The starting design is a three-helix minibinder of 89 residues, set against a DUF1048 domain-containing protein from Micrococcales. Each effect below comes from comparing computed complexes, so neither the structures nor the outcomes are measured.

Target: MIMWIEKVVGGLGDKKKYREYKQRVRRLPDGYRQTARALERYLMNLGPTGNGKNLIIMLNDLADLLEQSAAAGTPLREVVGTDPADFAEEFMQNHAGGSWIRSERERLGRAIDRAEAEQRP

Starting binder: SDEEEAEVIAAILRALLKKHEKLLLEVMEKGEGFEEVFEEFEEFKKLFYKNVDKLNDDDEDELEFKFLFLNHAFYEFKEYVEAQEEAQQ

A model of the two together, with the target as the first chain:
Amino acid sequence: MIMWIEKVVGGLGDKKKYREYKQRVRRLPDGYRQTARALERYLMNLGPTGNGKNLIIMLNDLADLLEQSAAAGTPLREVVGTDPADFAEEFMQNHAGGSWIRSERERLGRAIDRAEAEQRP
Amino acid sequence: SDEEEAEVIAAILRALLKKHEKLLLEVMEKGEGFEEVFEEFEEFKKLFYKNVDKLNDDDEDELEFKFLFLNHAFYEFKEYVEAQEEAQQ
């Protein structure tokens, strides 16, 4: 019962870590910021993948990667590859996540295409 | 105004998050009615994603956090229900 309540509402420490993640994303340059948001949405729409604490840890690791990539000037398509769904799934597998992935793959691809277009002046 | 619209949307989404949280907890306690509650949650998810970008940053962070945990709980309970049904067959 207590475990289910924590899954539904999350803890105070989890809320703080999530807010910190969101602030990191907001500070990313255009393109990288939109990519983070698209990947987060894709990962959130996957089926059961572990617990919410693992998801928040994974999101902070995603922020690490995108911050490093932006600092290095690595093009977005080089970061996520030609199939962003495969990237996200591999990223999740490294964080003990598996999921209900196929129906969301096409949605993620379209989101990255839009993020890449928003990067142009 | 856009600020007034954002406040109304936040209030609606917050109320809907609380509604579905309560429905899930009630299903967990009673052990029946999950399928209907899950279908209603999936419709709410569409509404949430359609409107979350309209929020100010603070409300977006709060409500996305709540949604993240609620969504995860719904899917984890779905697996639990399916496993129980298979064990009974």

The binder's third helix makes most of the contacts. Its acidic D57, E60, D61 and E64 face a basic patch formed by target R19, K22, R26 and R37. Further along, binder F65, L68 and F69 lie against a largely nonpolar surface that includes target V9, Y18, M44, L55 and I56, while H72 and Y75 meet the target loop from G47 to N51. The first helix touches target W4 and V8, and the second reaches target R37, R41 and N45.

Each variant is built on the baseline, meaning the best design so far, and compared with it. Mutations are always in the binder, and target residues are identified as such.

Y49, on the second helix, rests against target R41, and L68 sits among target Y18, M44 and L55. Does the variant with Y49F and L68I bind more tightly or more loosely than the starting design?

Result: More tightly, by prediction, and it becomes the baseline. F49 adds contacts with target M44 and N45, while I68 keeps the leucine's partners. Hydrogen bonds from binder K45 and N71 are lost. Shedding a hydroxyl and reshaping an aliphatic side chain may improve the fit around target M44, though neither mutation can be credited alone.

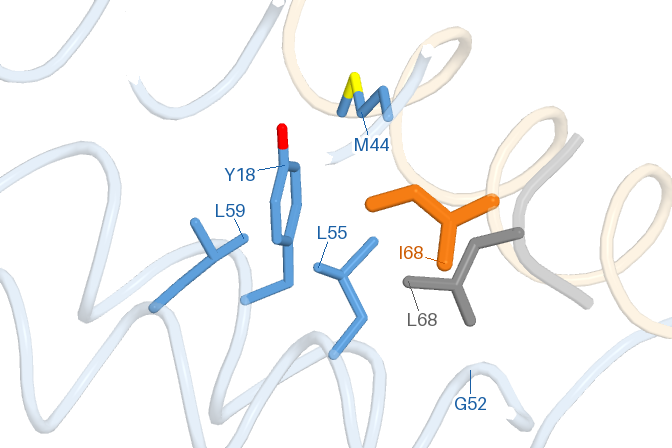
L68I near target Y18, M44 and L55, with the old side chain gray, the new one orange and target residues blue. These views use one predicted model apiece and draw its polar contacts as dashes; the text goes by what most predictions agree on, which may be fewer bonds.

E60 forms salt bridges with target K22 and R37, and F65 contacts target D14, K15, Y18 and I56. How would you describe binding with E60I and F65A?

Result: It is predicted to be far weaker, and no reliable bound structure emerges. Losing a charge partner and a large aromatic surface together probably removes too much support.

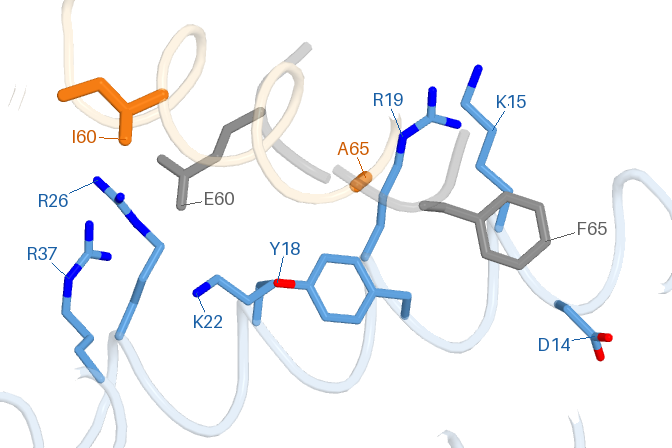
F65A and E60I with target D14, K15, Y18, K22 and R37.

E76 pairs with target K7 and touches target N51, while E86 only grazes target R107 and R114. Are E76Y and E86D bad news for binding?

Result: Neither good nor bad in the model, so the baseline stands. Y76 finds no lasting partner, and D86 pairs with target R110. The bridge to target K7 may be dispensable, or the new one may offset its loss.

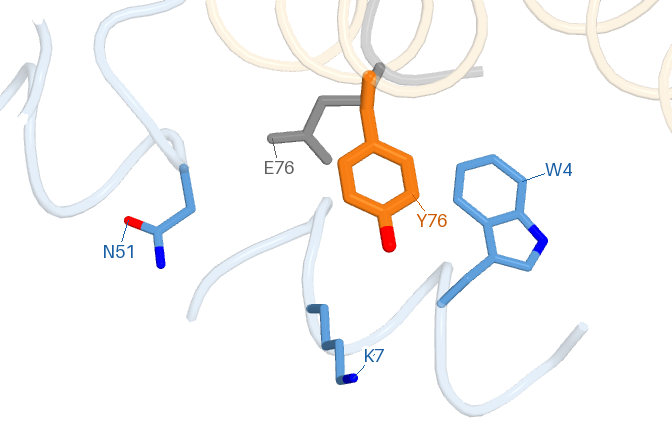
E76Y with target W4, K7 and N51.

I68 nestles against target Y18, M44 and L55, and E82 pairs with target R107. How do I68R and E82K change affinity?

Result: They are predicted to lower it greatly. R68 keeps those neighbors and reaches target E40, but the binder shifts, and K82 has no stable contact. A charge among nonpolar side chains is probably costly, and the reversal at 82 may add to the cost.

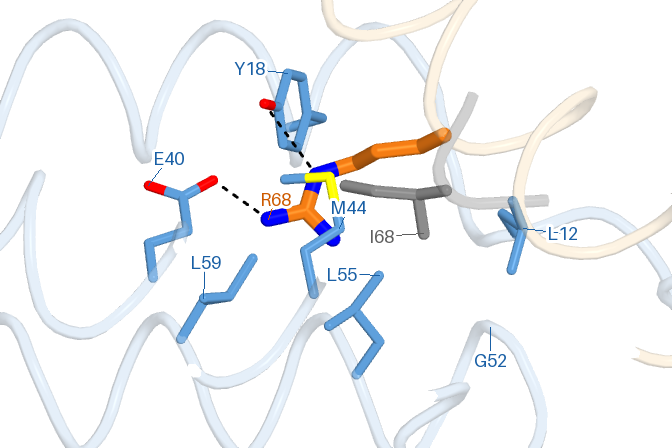
I68R with target Y18, E40, M44 and L55.

Y75 lies against target G47 and P48 in the loop. Should we worry about Y75D combined with I68L, which restores the leucine beside target Y18, M44 and L55?

Result: Yes, predicted binding is far worse. Both residues keep their partners, but binder F65, F69 and H72 lose touch with target I56, K53 and L55, respectively. Leucine may seat the helix less well, and aspartate is probably a poor substitute for a ring against proline.

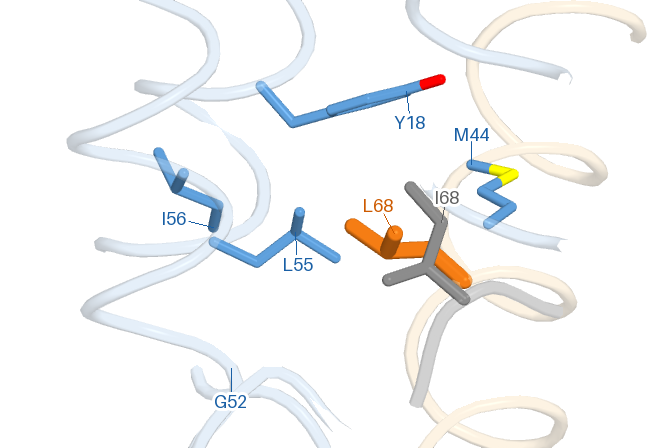
I68L with target Y18, M44, L55 and I56.

I68V shortens the side chain facing target Y18, M44 and L55, and E86I removes a charge that hardly reaches the target. Is this variant worth synthesizing for tighter binding?

Result: No, it is predicted to bind worse. V68 no longer reaches target M44, and I86 makes no consistent contact. Valine branches as isoleucine does but is one carbon smaller, so it may underfill the site.

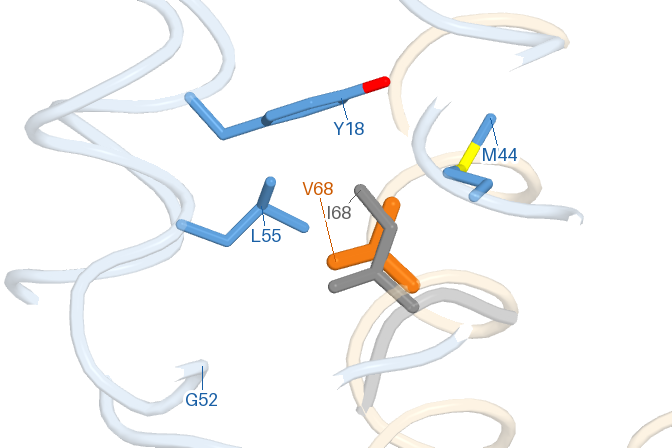
I68V with target Y18, M44 and L55.

E29, on the first helix, touches target M1, and F49 covers target R41, M44 and N45. Do E29V and F49K make binding tighter or looser?

Result: Much looser in the prediction, which gives no dependable placement for the binder. F49K is the likelier cause, since it swaps a packing ring for a positive charge near target R41, but the two mutations are not separated.

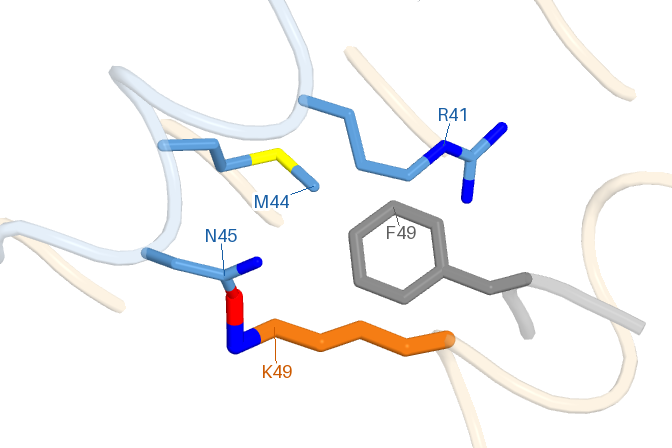
F49K with target R41, M44 and N45.

F69 spreads across target V9, G10, D14, G52, K53 and I56. How does the F69K variant compare with the baseline?

Result: Its computed binding is weaker. Of those partners, K69 retains only target V9, and it forms no salt bridge with target D14. This spot seems to prefer a nonpolar side chain.

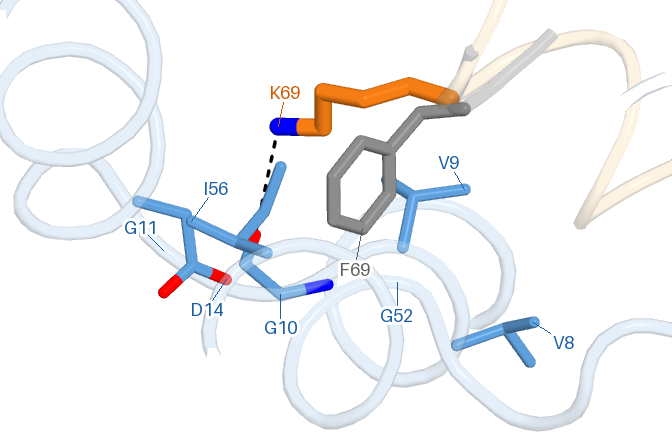
F69K with target V9, G10, D14, G52 and I56.

E29Y replaces the glutamate touching target M1, and E76R reverses the charge paired with target K7. Is that bad news?

Result: Yes, the model expects weaker binding. Y29 has no persistent contact, and R76 lies against target W4, which binder F77 no longer touches. Since the variant with tyrosine at 76 tolerated losing the salt bridge, repulsion from target K7 or the change at 29 is a more plausible cause.

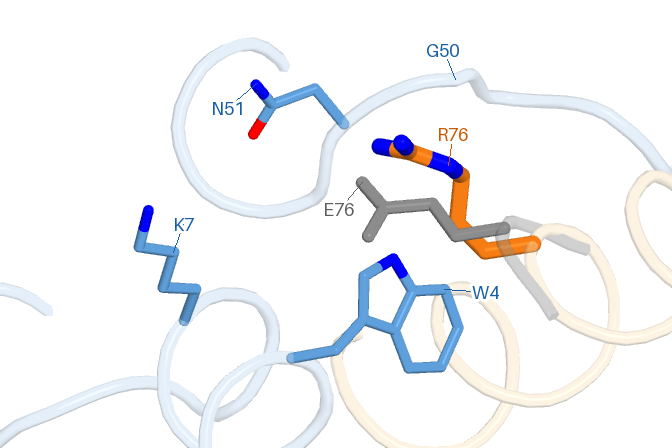
E76R with target W4, K7 and N51.

E60 bridges target K22 and R37, and F69 covers the patch around target V9 and I56. What do E60N and F69V do to affinity?

Result: They leave predicted affinity about the same, and neither is kept. N60 hydrogen-bonds to target K22 and R26, while V69 contacts target I5 and V9. Polar bonds can apparently stand in for salt bridges at 60. At 69, being nonpolar may matter more than being large.

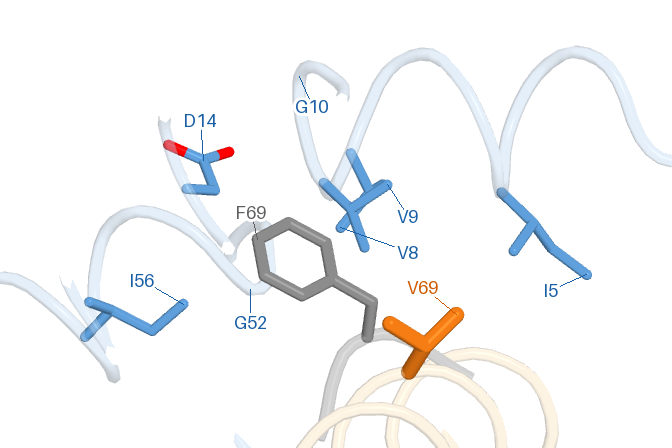
F69V with target I5, V9, G10 and I56.

D58 only brushes target R19. E64 packs against and hydrogen-bonds to target Y18 and pairs with target K22 and R37, though it lies near the like charge of target E40. Are D58Y and E64I cause for concern?

Result: Yes, binding is predicted to worsen. Y58 remains marginal. I64 touches target Y18 and M44 but cannot make the polar bonds, and binder E60 also loses its bridge to target K22. That network probably outweighs any relief from repulsion.

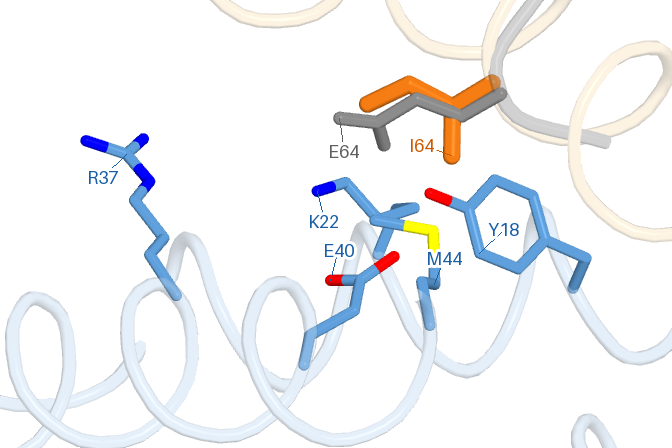
E64I with target Y18, K22, R37, E40 and M44.

F77 rests on target W4, and E29 on target M1. Would a variant with E29Y and F77Y be worth making for a tighter grip?

Result: No, its modelled binding is worse. Y77 scarcely meets target W4, and Y29 again finds no regular partner. The added hydroxyl at 77 may disturb packing, but both variants containing E29Y fare worse, so the blame is uncertain.

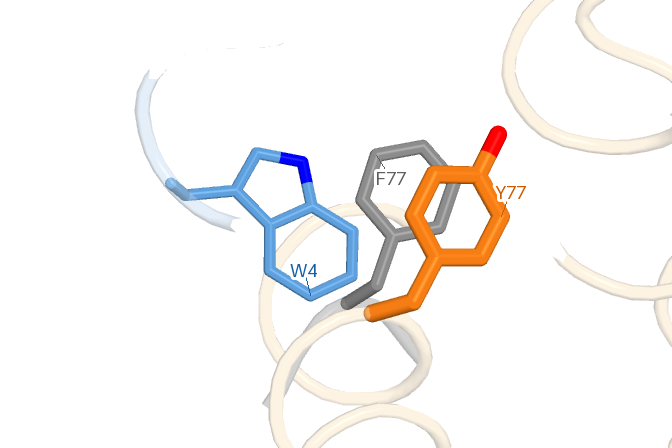
F77Y with target W4.

L24, on the first helix, barely reaches target V8, and E82 forms a salt bridge with target R107. With L24I and E82D, is binding tighter or looser?

Result: It is predicted to be tighter, and both mutations join the baseline. I24 now packs against target V8, and binder L25 gains target W4, while D82 hardly reaches target R107. Closer nonpolar packing by the first helix is a plausible explanation, although neither mutation is tested alone.

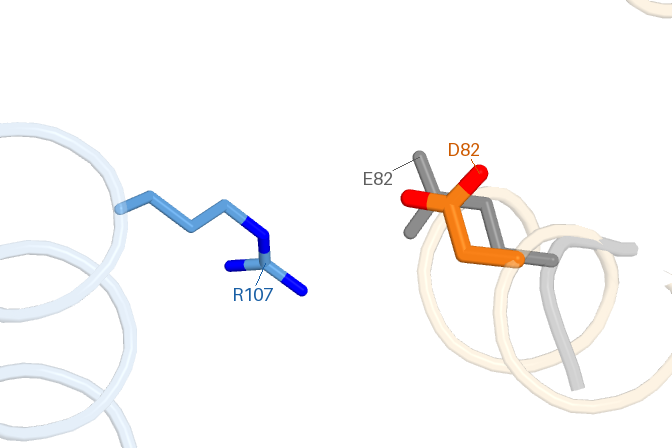
E82D with target R107.

L25 contacts target W4, I5 and V8, and D61 pairs with target R19, K22 and R26. How does binding compare after L25F and D61E?

Result: It is computed to be much the same, and the baseline stays. F25 trades target W4 for target M1, and E61 keeps its bridges to target R19 and R26. Each position retains its chemical character, which may be enough.

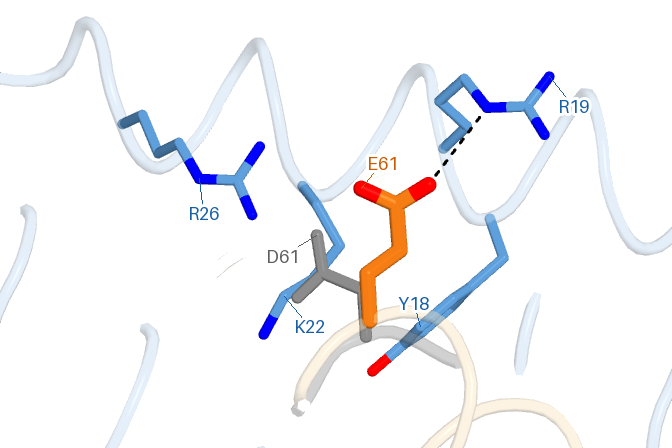
D61E with target Y18, R19, K22 and R26.

D61S removes the acid facing target R19, K22 and R26, and E76D shortens the one paired with target K7. Is this bad news for the binder?

Result: Yes, predicted binding weakens. D76 preserves its salt bridge, but S61 makes only glancing contacts. Given that the variant with glutamate at 61 holds up, the missing negative charge is the likely reason.

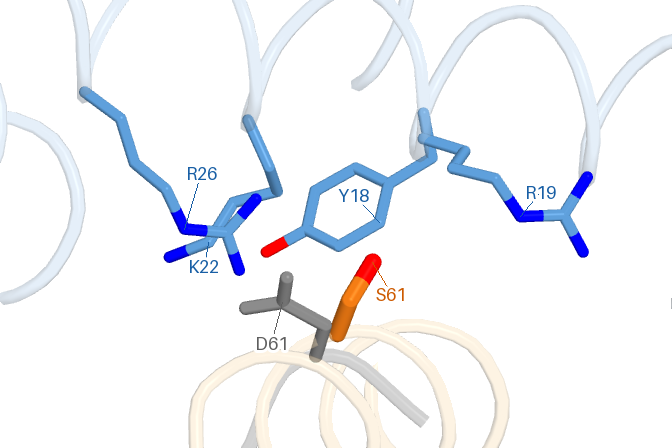
D61S with target Y18, R19, K22 and R26.

F65 lies across target G10, D14, K15, Y18 and I56. How does F65L affect affinity?

Result: It lowers the predicted affinity. L65 reaches only target K15 and Y18. This single mutation suggests that hydrophobicity alone is insufficient here, and that the ring's breadth is needed to span the site.

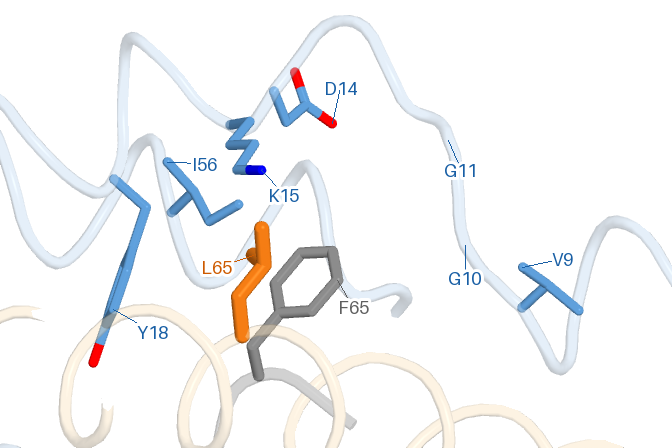
F65L with target G10, D14, K15, Y18 and I56.

D57 pairs with target R26, while E79 just skims target S103 and R107. Should we fear that D57E and E79Q will spoil binding?

Result: No, the prediction shows little change, and they are not carried forward. E57 keeps the salt bridge, and Q79 settles against target W100. These positions at the rim seem to accept conservative changes.

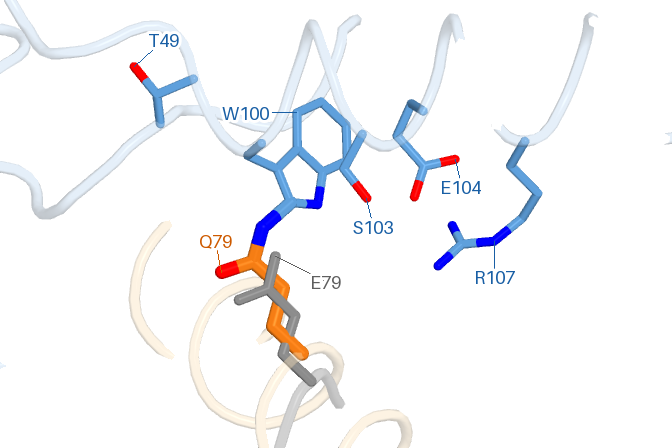
E79Q with target W100, S103 and R107.

F49 contacts target R41, M44 and N45, and I68 contacts target Y18, M44 and L55. Is it worth making F49Y with I68L, which returns both to their starting residues?

Result: No, predicted binding is far worse. Y49 keeps only target N45. L68 retains its partners, but binder I24 and L25 lose their contacts with target V8 and W4. This supports the value of F49 and I68 as a pair, perhaps because they help position the whole helical bundle.

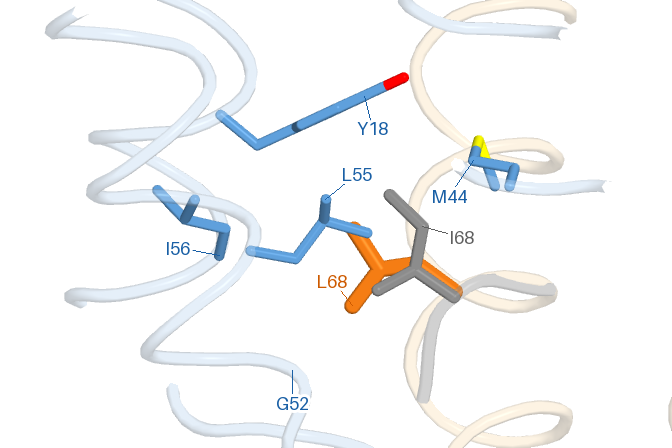
I68L with target Y18, M44, L55 and I56.

H72 lies against target G50 and N51 and hydrogen-bonds to their backbone. Does H72S bind more tightly or more loosely than the baseline?

Result: More tightly, according to the model, and the mutation is kept. S72 touches only target N51, while binder E76 gains packing and a hydrogen bond to the backbone of that same residue. The smaller side chain may let the loop settle closer to the helix, outweighing the histidine's lost bonds.

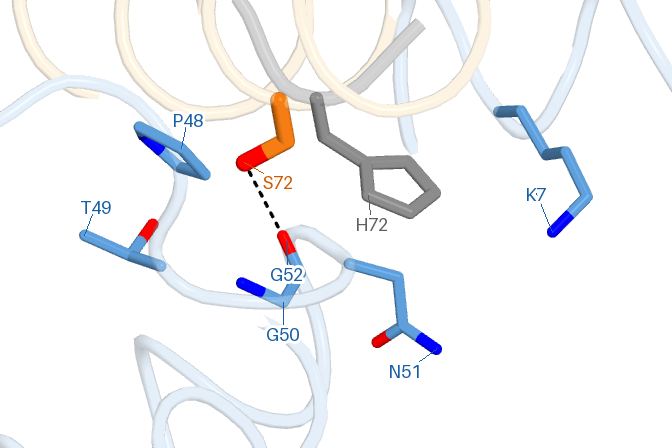
H72S with target P48, G50, N51 and G52.

This last variant is the best overall, carrying L24I, Y49F, L68I, H72S and E82D. Its interface is confidently modelled, and it is predicted to bind far better than the starting design.

Final binder: SDEEEAEVIAAILRALLKKHEKLILEVMEKGEGFEEVFEEFEEFKKLFFKNVDKLNDDDEDELEFKFIFLNSAFYEFKEYVDAQEEAQQ

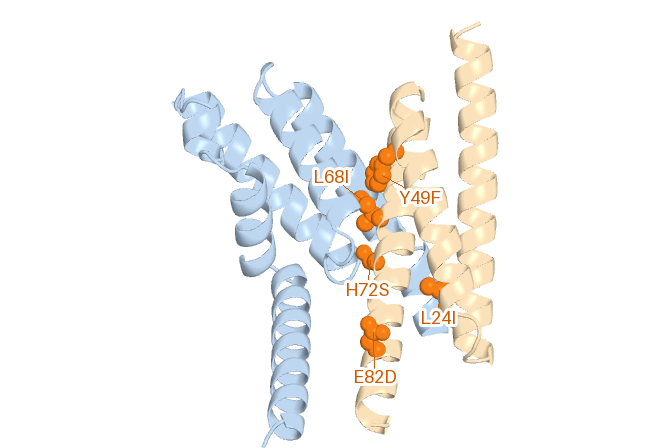
The final complex, with the target pale blue, the binder pale orange and side chains that differ from the start shown as orange spheres.

The predictions favor a well-fitted nonpolar center. That means phenylalanine at binder position 49 against target R41, M44 and N45, a broad ring at 65 beside target Y18, and isoleucine at 68 near target Y18 and L55. Position 69 favors a hydrophobic residue, though it may not need a ring. Around this center, the predictions favor nonpolar packing from 24, 25 and 77 onto target W4 and V8. At the target's loop they favor a small serine at 72 and, less certainly, tyrosine at 75.

The target's basic patch is best met by acids at binder positions 61 and 64, with an acid at 57 and an acid or polar amide at 60. Variants that put charges at 49, 68, 69 or 75, shrink 65 or 68, or strip the acid from 61 or 64 all have weaker predicted binding. Many of those mutations come in pairs, so the firmest single lessons are to keep the ring at 65, avoid lysine at 69 and prefer serine to histidine at 72.